Biochemist: The target is a CN hydrolase domain-containing protein from Ascomycota, possibly just one domain of it, and the binder is a 67-residue minibinder.

Target: MVIAAVGQLCSTASMTANLAQCQTLVRKAVAAGVKALFLPEASDYIGSSTAETISLARSVQDSEFVLGLQKEAQQANIHINVGIHEPAQGGRVKNTLVWINEKGDITQRYQKVHLFDVDIKGGPMLKESASVEKGMEILRPFATPVGRVGLSICFDLRFPEVSLALKRQNAEIITYPSAFTVPTGNAHWEALLRARAIETQSYVIAAAQAGPHNEKRRSYGHSMIVNPWGEVVANLGDEYREPQIATAEIDLDLLAKIRKEIPLLRRTDIYPEV

Starting binder: SGPYHDLFDKELEKIYRDNPDASEDELIDMALPSFGEINEYAQDDPEALRQLKALLRRILRRVKARS

Predicted structure:
């Protein structure tokens, strides 16, 4: 069995400060014998407005944050999964999740497919899609030291079709790096994560931003690992004053046993395959 | 009424309970960051921000009236 960690931090607008928090998380992961460290959505920065978010975006080749984490992965001999921003056409950004291997190479990229748009009755209409370019593909799961990983991001969590597609393609671990709002975090976060783990018989690893990023934005936290039986095996609560990890041993034999003994056979003769 | 109204109400009730002597504007300013991206996206749209604050004020007044 190999050890995975979920990391929790409170990103600011400063890539330098956020890299320093992530470097602390890497040191904690190394001390705990971790093979893969999973970091939240938008770990590179969180700004106070969409204009600031767009202005801070850097390509992976020019990002102090990404370059710094590639070095950390190589020096520590661990894999790092991390959410970042990338420049997009039309003055927008991409919400991207990258996989950095133990040699410091970026080997996988996933762009968030489902964006957060709201139309509040008696209030404003507010759209992530106005500043963020949506992804167009579900990334095929890929082999890692902790198992086959399927990537998804935050609002993708609300669409079980994503998780089911990843499971059908043999994912063993599904990610939901996030920056949930406090009220929807309280209402939905754990329930959704446990449901996704249960229905796909997979490990769920959900690294979350926590605490006050700035005067305009706070995140729920509660970074979580759920096993294929639906048990929460790691939960970091709302801690944000110090970057923290929680670990779990990934037991793929347990996963295989659950899938064999309770085979969730899809009836795609009755309903569409997703 | 609606799901976001209920979420806003619950958060404003908590903020008011924890800060009973704060002004309406202070309570709204304390609550806005908890709504995360909603508040962030409103920062670039003065009319959206005004609408959001007006809605929160209406909800807060109901919270205070039942306290």
């Amino acid at each position: 069995m190999v050890i995975a960690a979920v990391g929790q931090l409170c990103s600011t607008a400063s890539m330098t400060a956020n890299l320093a928090q992530c470097q602390t998380l890497v040191r904690k992961a190394v001390a705990a014998g971790v093979k893969a460290l999973f970091l939240p959505e938008a770990s590179d920065y969180i700004g106070s407005s969409t204009a600031e978010t767009i202005s801070l975006a850097r390509s992976v080749q020019d990002s102090e944050f990404v370059l710094g984490l590639q070095k950390e992965a190589q020096q520590a001999n661990i894999h790092i999964n991390v959410g970042i921003h990338e420049p997009a056409q039309g003055g927008r950004v991409k919400n991207t999740l990258v996989w950095i291997n133990e040699k410091g190479d970026i080997t996988q990229r996933y762009q968030k497919v489902h964006l957060f748009d709201v139309d509040i009755k008696g209030g404003p209409m507010l759209k992530e899609s106005a500043s963020v370019e949506k992804g167009m593909e579900i990334l095929r799961p890929f082999a890692t030291p902790v198992g086959r990983v399927g990537l998804s991001i935050c609002f993708d969590l609300r669409f079980p079709e994503v998780s089911l597609a990843l499971k059908r393609q043999n994912a063993e671990i599904i990610t939901y790096p996030s920056a949930f709002t406090v009220p929807t975090g309280n209402a939905h976060w754990e329930a959704l994560l446990r449901a996704r783990a249960i229905e796909t018989q997979s490990y769920v690893i959900a690294a979350a931003q926590a605490g006050p990023h700035n005067e305009k934005r706070r995140s729920y936290g509660h970074s979580m690992i759920v096993n294929p039986w639906g048990e929460v095996v790691a939960n970091l609560g709302d801690e944000y004053r110090e970057p923290q990890i929680a670990t779990a041993e990934i037991d793929l034999d347990l996963l295989a046993k659950i899938r064999k003994e309770i085979p969730l056979l899809r009836r795609t003769d009755i309903y569409p395959e997703v | 009424s609606g799901p976001y109204h209920d979420l806003f109400d619950k958060e404003l009730e908590k903020i008011y309970r924890d800060n009973p002597d704060a002004s309406e504007d202070e309570l709204i300013d304390m609550a806005l960051p908890s709504f995360g991206e909603i508040n962030e996206y409103a920062q670039d749209d003065p009319e959206a921000l005004r609408q959001l604050k007006a809605l929160l004020r209406r909800i807060l007044r109901r919270v205070k009236a039942r306290s």

Where do they meet?

Structural biologist: The target offers a largely hydrophobic stretch from Phe116 to Glu128, flanked by Gly47 to Thr53, Thr181 to Asn186 and the charged Glu215 to Arg218 loop. The binder's third helix lies centrally. All structures and binding changes here are computed, with none confirmed by measurement.

Biochemist: What about Glu37 to Arg with Ile38 to Phe, in that helix?

Structural biologist: The pair is predicted to diminish binding. Arg37 turns an unfavorable approach to the target's Glu128 into a salt bridge and also pairs with target Glu41, but sits near its positive Lys112 and Arg217. Phe38 adds target Val118 to isoleucine's contacts, while binder Tyr4 loses target Ile120. Repulsion or crowding could be responsible.

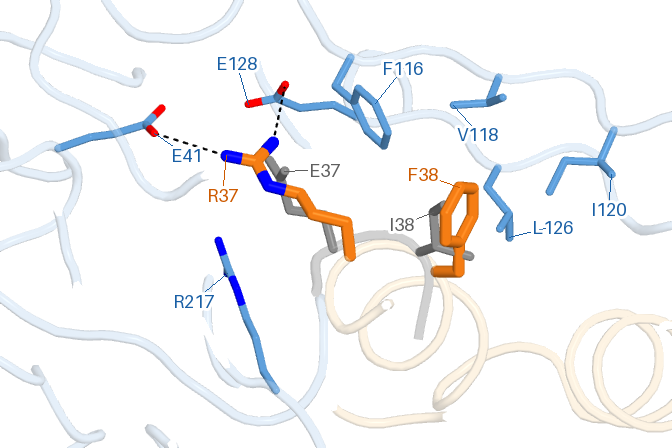
Glu37 to Arg and Ile38 to Phe near target Phe116, Glu128 and Arg217, with old side chains gray, new ones orange and target residues blue. The close-ups each come from a single predicted structure, whose polar contacts are dashed; a bond that most other predictions lack is treated as absent in the text.

Biochemist: And Glu37 to Trp with Glu40 to Leu?

Structural biologist: Predicted binding diminishes. Trp37 keeps the target's Phe116 but loses Arg217. Leu40 rests against target Ser48 and Ser49, unable to make glutamate's hydrogen bond to Thr53 or salt bridge to Arg217. Those losses may contribute.

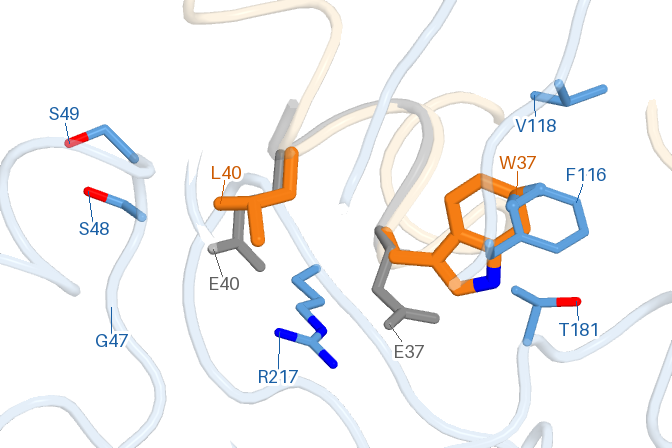
Glu37 to Trp and Glu40 to Leu with target Ser48, Ser49, Phe116 and Arg217.

Biochemist: Glu40 to His alone?

Structural biologist: This is predicted to diminish binding sharply. His40 touches the target's Ser49 and Thr50 but loses Thr53 and Arg217, and binder Glu37 stops packing against Arg217 too. In these surroundings, histidine apparently fails to make up for glutamate's polar links.

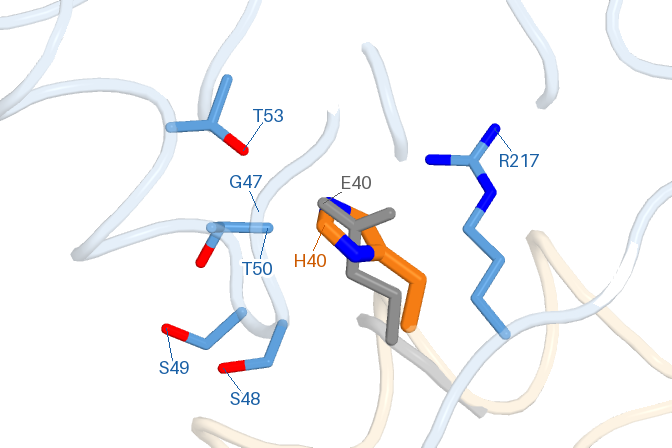
Glu40 to His with target Ser49, Thr50, Thr53 and Arg217.

Biochemist: Leu55 to Gln, in the fourth helix?

Structural biologist: Modelled binding is greatly diminished, and no reliable complex emerges. Leu55 only grazes the target's Ile120 to Gly123, so its contacts explain little. Perhaps it supports the binder's own fold.

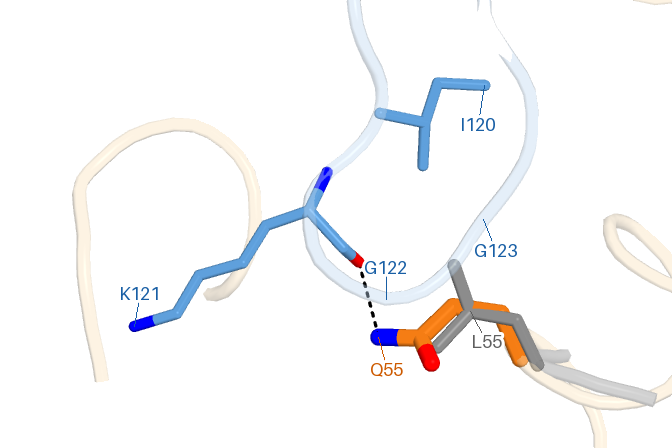
Leu55 to Gln beside target Ile120 to Gly123.

Biochemist: Suppose Glu40 to Lys comes with Leu55 to Arg?

Structural biologist: Expected binding diminishes steeply, leaving the binder's placement uncertain. Lysine puts a positive charge where glutamate pairs with the target's Arg217, and arginine replaces a hydrophobic leucine. Either could be costly.

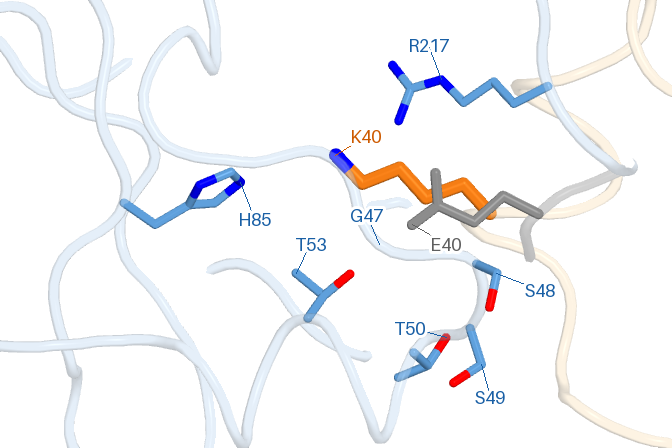
Glu40 to Lys with target Ser49, Thr53 and Arg217.

Biochemist: Pro33 to Trp in the second helix, with Asn39 to Ile in the third?

Structural biologist: Together they are predicted to diminish binding greatly, with no trustworthy arrangement to inspect. In the current lead, Pro33 nestles against the target's Glu215 to Arg217, and Asn39 hydrogen-bonds to the Lys216 backbone. Tryptophan may be too bulky, and isoleucine's side chain cannot hydrogen-bond.

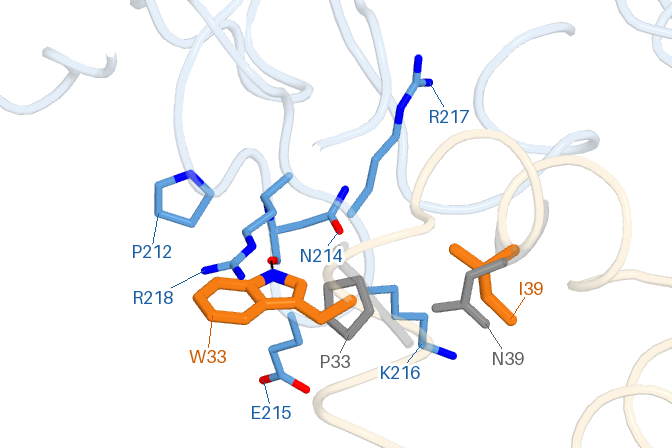
Pro33 to Trp and Asn39 to Ile beside target Glu215 to Arg218.

Biochemist: How about Leu32 to Tyr with Asp44 to Ser?

Structural biologist: The prediction is severely diminished binding and no dependable docking. Leu32 merely brushes the target's Lys216, but Asp44, in a binder loop, hydrogen-bonds to target Thr50 and the backbone of Thr50 and Ala51. A shorter, neutral serine may not hold that helix end, though tyrosine could also matter.

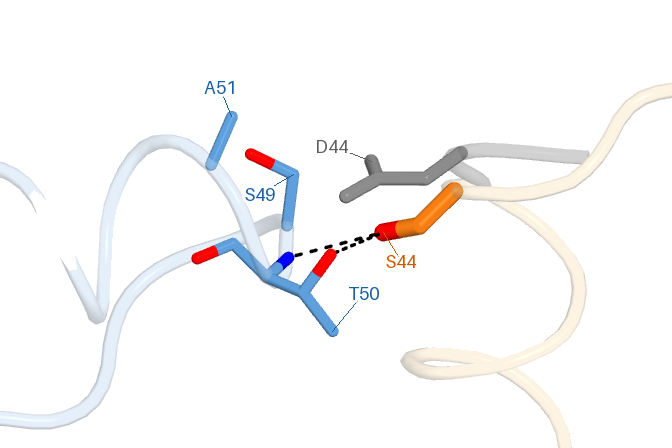
Asp44 to Ser with target Ser49, Thr50 and Ala51.

Biochemist: Ala42 to Val with Leu52 to Glu?

Structural biologist: Binding is predicted to diminish heavily, and the complex is left in doubt. In the current lead, Ala42 meets the target's Leu126 and Leu52 meets its Pro124. Valine may crowd the former, while glutamate brings charge to a nonpolar contact.

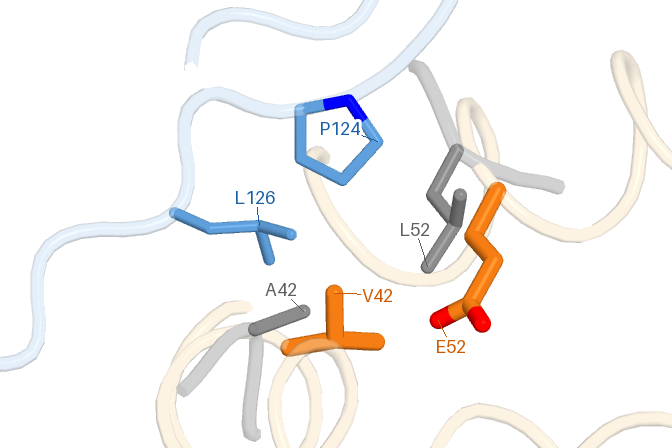
Ala42 to Val and Leu52 to Glu with target Pro124 and Leu126.

Biochemist: Ala48 to Gly, in the fourth helix?

Structural biologist: That is predicted to diminish binding. Alanine lightly touches the target's Pro124 and Leu126, whereas glycine only skims Pro124. Removing the methyl group may also loosen the helix.

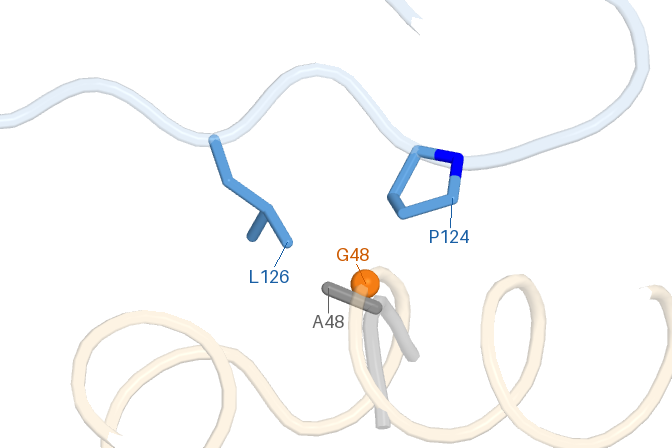
Ala48 to Gly with target Pro124 and Leu126.

Biochemist: And Ala48 to Leu with Leu52 to Ile?

Structural biologist: Computed binding diminishes drastically, with no convincing placement. Both positions face the target's Pro124 in the current lead. The new residues remain hydrophobic, so extra bulk or altered branching is a plausible cause.

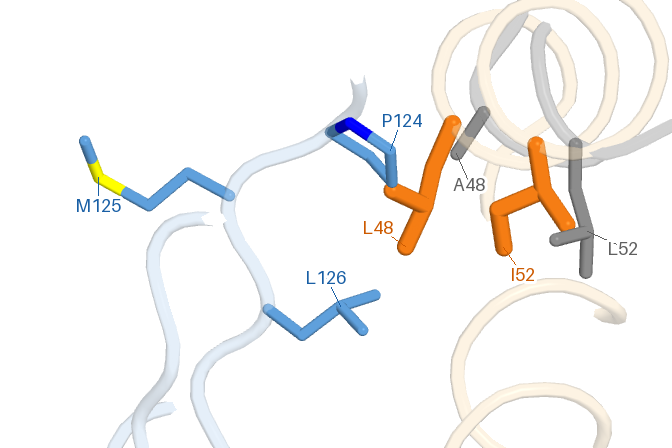
Ala48 to Leu and Leu52 to Ile beside target Pro124 to Leu126.

Biochemist: His5 to Gln, in the first helix?

Structural biologist: Predicted binding is essentially unchanged. Glutamine preserves histidine's hydrogen bond to the target's Lys121 backbone, suggesting either side chain serves. Binder Ala48 and Leu55 settle against target Pro124 and Gly122, but the starting design remains the current lead.

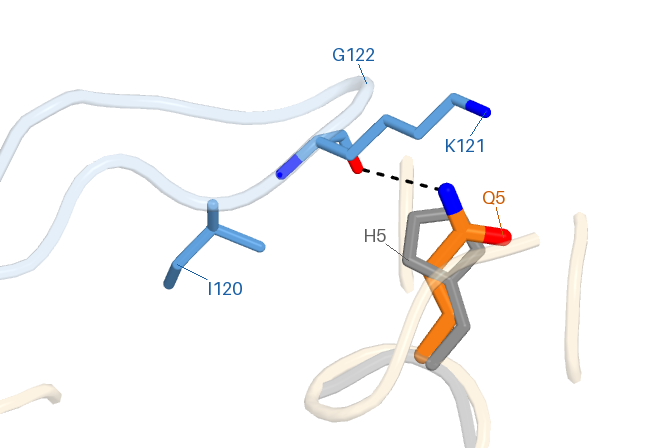
His5 to Gln with target Ile120, Lys121 and Gly122.

Biochemist: Tyr41 to Phe with Leu52 to Asn?

Structural biologist: This variant is predicted to diminish binding greatly, and its position is unresolved. Tyr41 lies against the target's Thr50 and Leu126 to Glu128, and phenylalanine removes only its hydroxyl. Asparagine makes the partner of target Pro124 polar. Their effects cannot be separated.

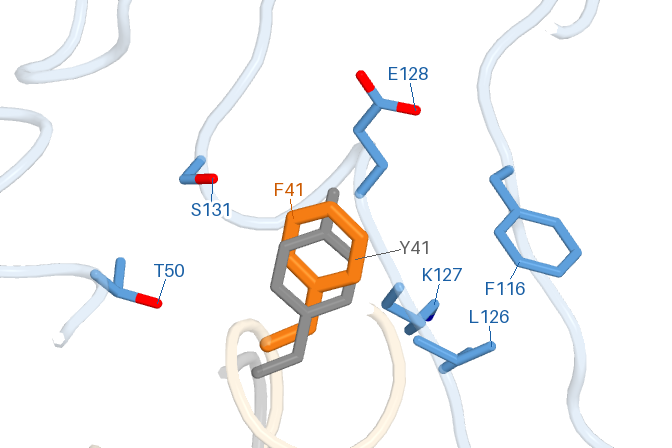
Tyr41 to Phe with target Thr50, Leu126, Lys127 and Glu128.

Biochemist: Pro33 to Thr?

Structural biologist: Threonine is predicted to boost binding. It keeps the backbone hydrogen bond with the target's Arg218 and adds a hydrogen bond to the Glu215 backbone, which probably helps. Binder Glu11 gains contact with target Pro183, though binder Arg58 loses its bond to target Gly122. This becomes the current lead.

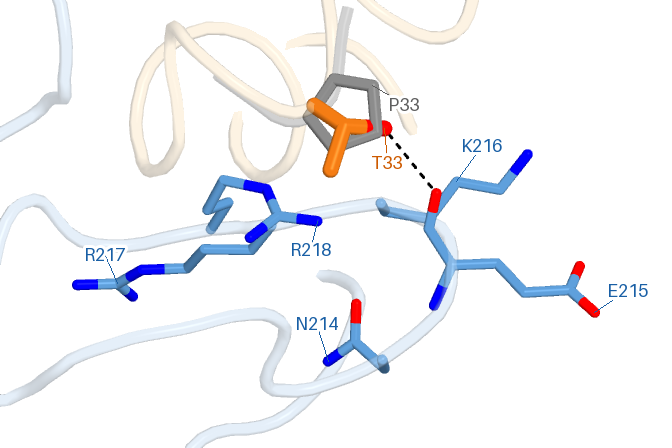
Pro33 to Thr beside target Glu215 to Arg218.

Biochemist: On that lead, Glu37 to Phe with Tyr41 to Leu?

Structural biologist: The predictions show a boost in binding. Phe37 gives up a salt bridge to the target's Arg217 but packs against Phe116, Glu128 and Arg217, with no negative charge beside Glu128. Leu41 reaches target Phe116 while keeping Leu126 and Lys127, and binder Arg58 regains its bond. A better hydrophobic fit seems likely, though neither replacement earns sole credit. Both carry forward.

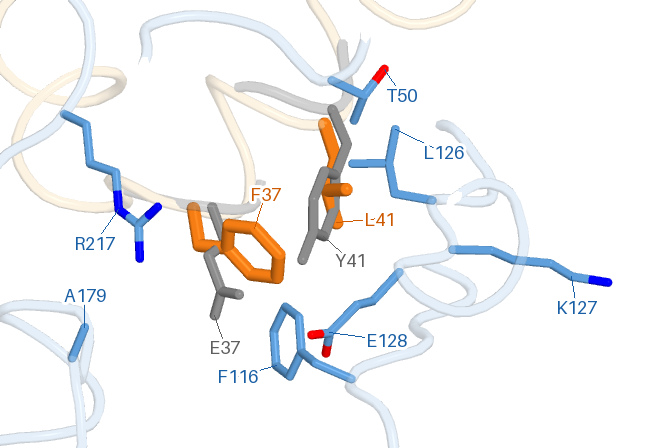
Glu37 to Phe and Tyr41 to Leu with target Phe116, Leu126, Glu128 and Arg217.

Biochemist: Then His5 to Gln together with Glu40 to His?

Structural biologist: Here the pair is predicted to boost binding, and both are kept. Gln5 maintains the bond to the target's Lys121. His40 gives up the salt bridge, but now hydrogen-bonds to target Thr53 and the Gly47 backbone, and packs against Ser49, Thr50 and Arg217. Since histidine fares so poorly in the starting design, its new neighbors may let it sit differently, although a contribution from Gln5 remains possible.

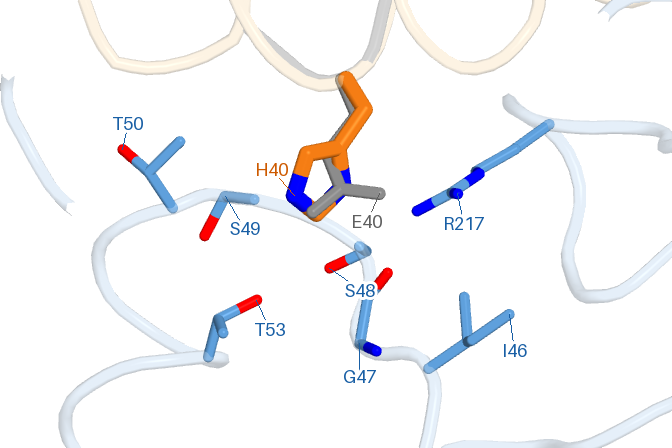
Glu40 to His with target Gly47, Ser49, Thr50, Thr53 and Arg217.

Biochemist: Which design comes out best overall?

Structural biologist: That last variant, carrying Gln5, Thr33, Phe37, His40 and Leu41. It is predicted to bind far better than the start, with a confidently modelled interface.

Final binder: SGPYQDLFDKELEKIYRDNPDASEDELIDMALTSFGFINHLAQDDPEALRQLKALLRRILRRVKARS

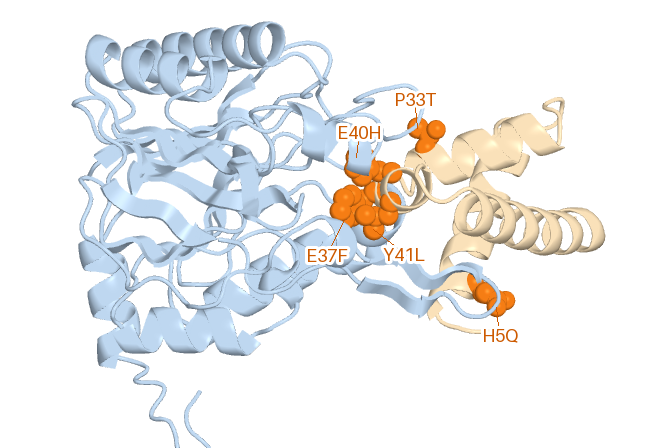
The final complex, with the target pale blue, the binder pale orange and side chains that differ from the start as orange spheres.

Biochemist: So what does this target want from a binder?

Structural biologist: The predictions favor hydrophobic side chains at the center: binder Phe37, Ile38 and Leu41 against target Phe116, with the latter two also covering Leu126. Alongside, they favor retaining small Ala48, Leu52 and Leu55 near the target's Gly122 to Pro124.

Around the rim, they favor hydrogen bonds to the target's backbone: binder Thr33 to Glu215, Asn39 to Lys216, Asp44 to Thr50 and Ala51, and glutamine or histidine at position 5 to Lys121. Binder position 40 appears to need a polar side chain that reaches target Thr53 and Arg217, with histidine succeeding only in the remodelled setting.

They disfavor glycine at binder position 48 and glutamine at 55. On the less certain evidence of paired replacements, also avoid positive charges near target Arg217, bulky residues at binder positions 33 and 48, and polar ones at 52.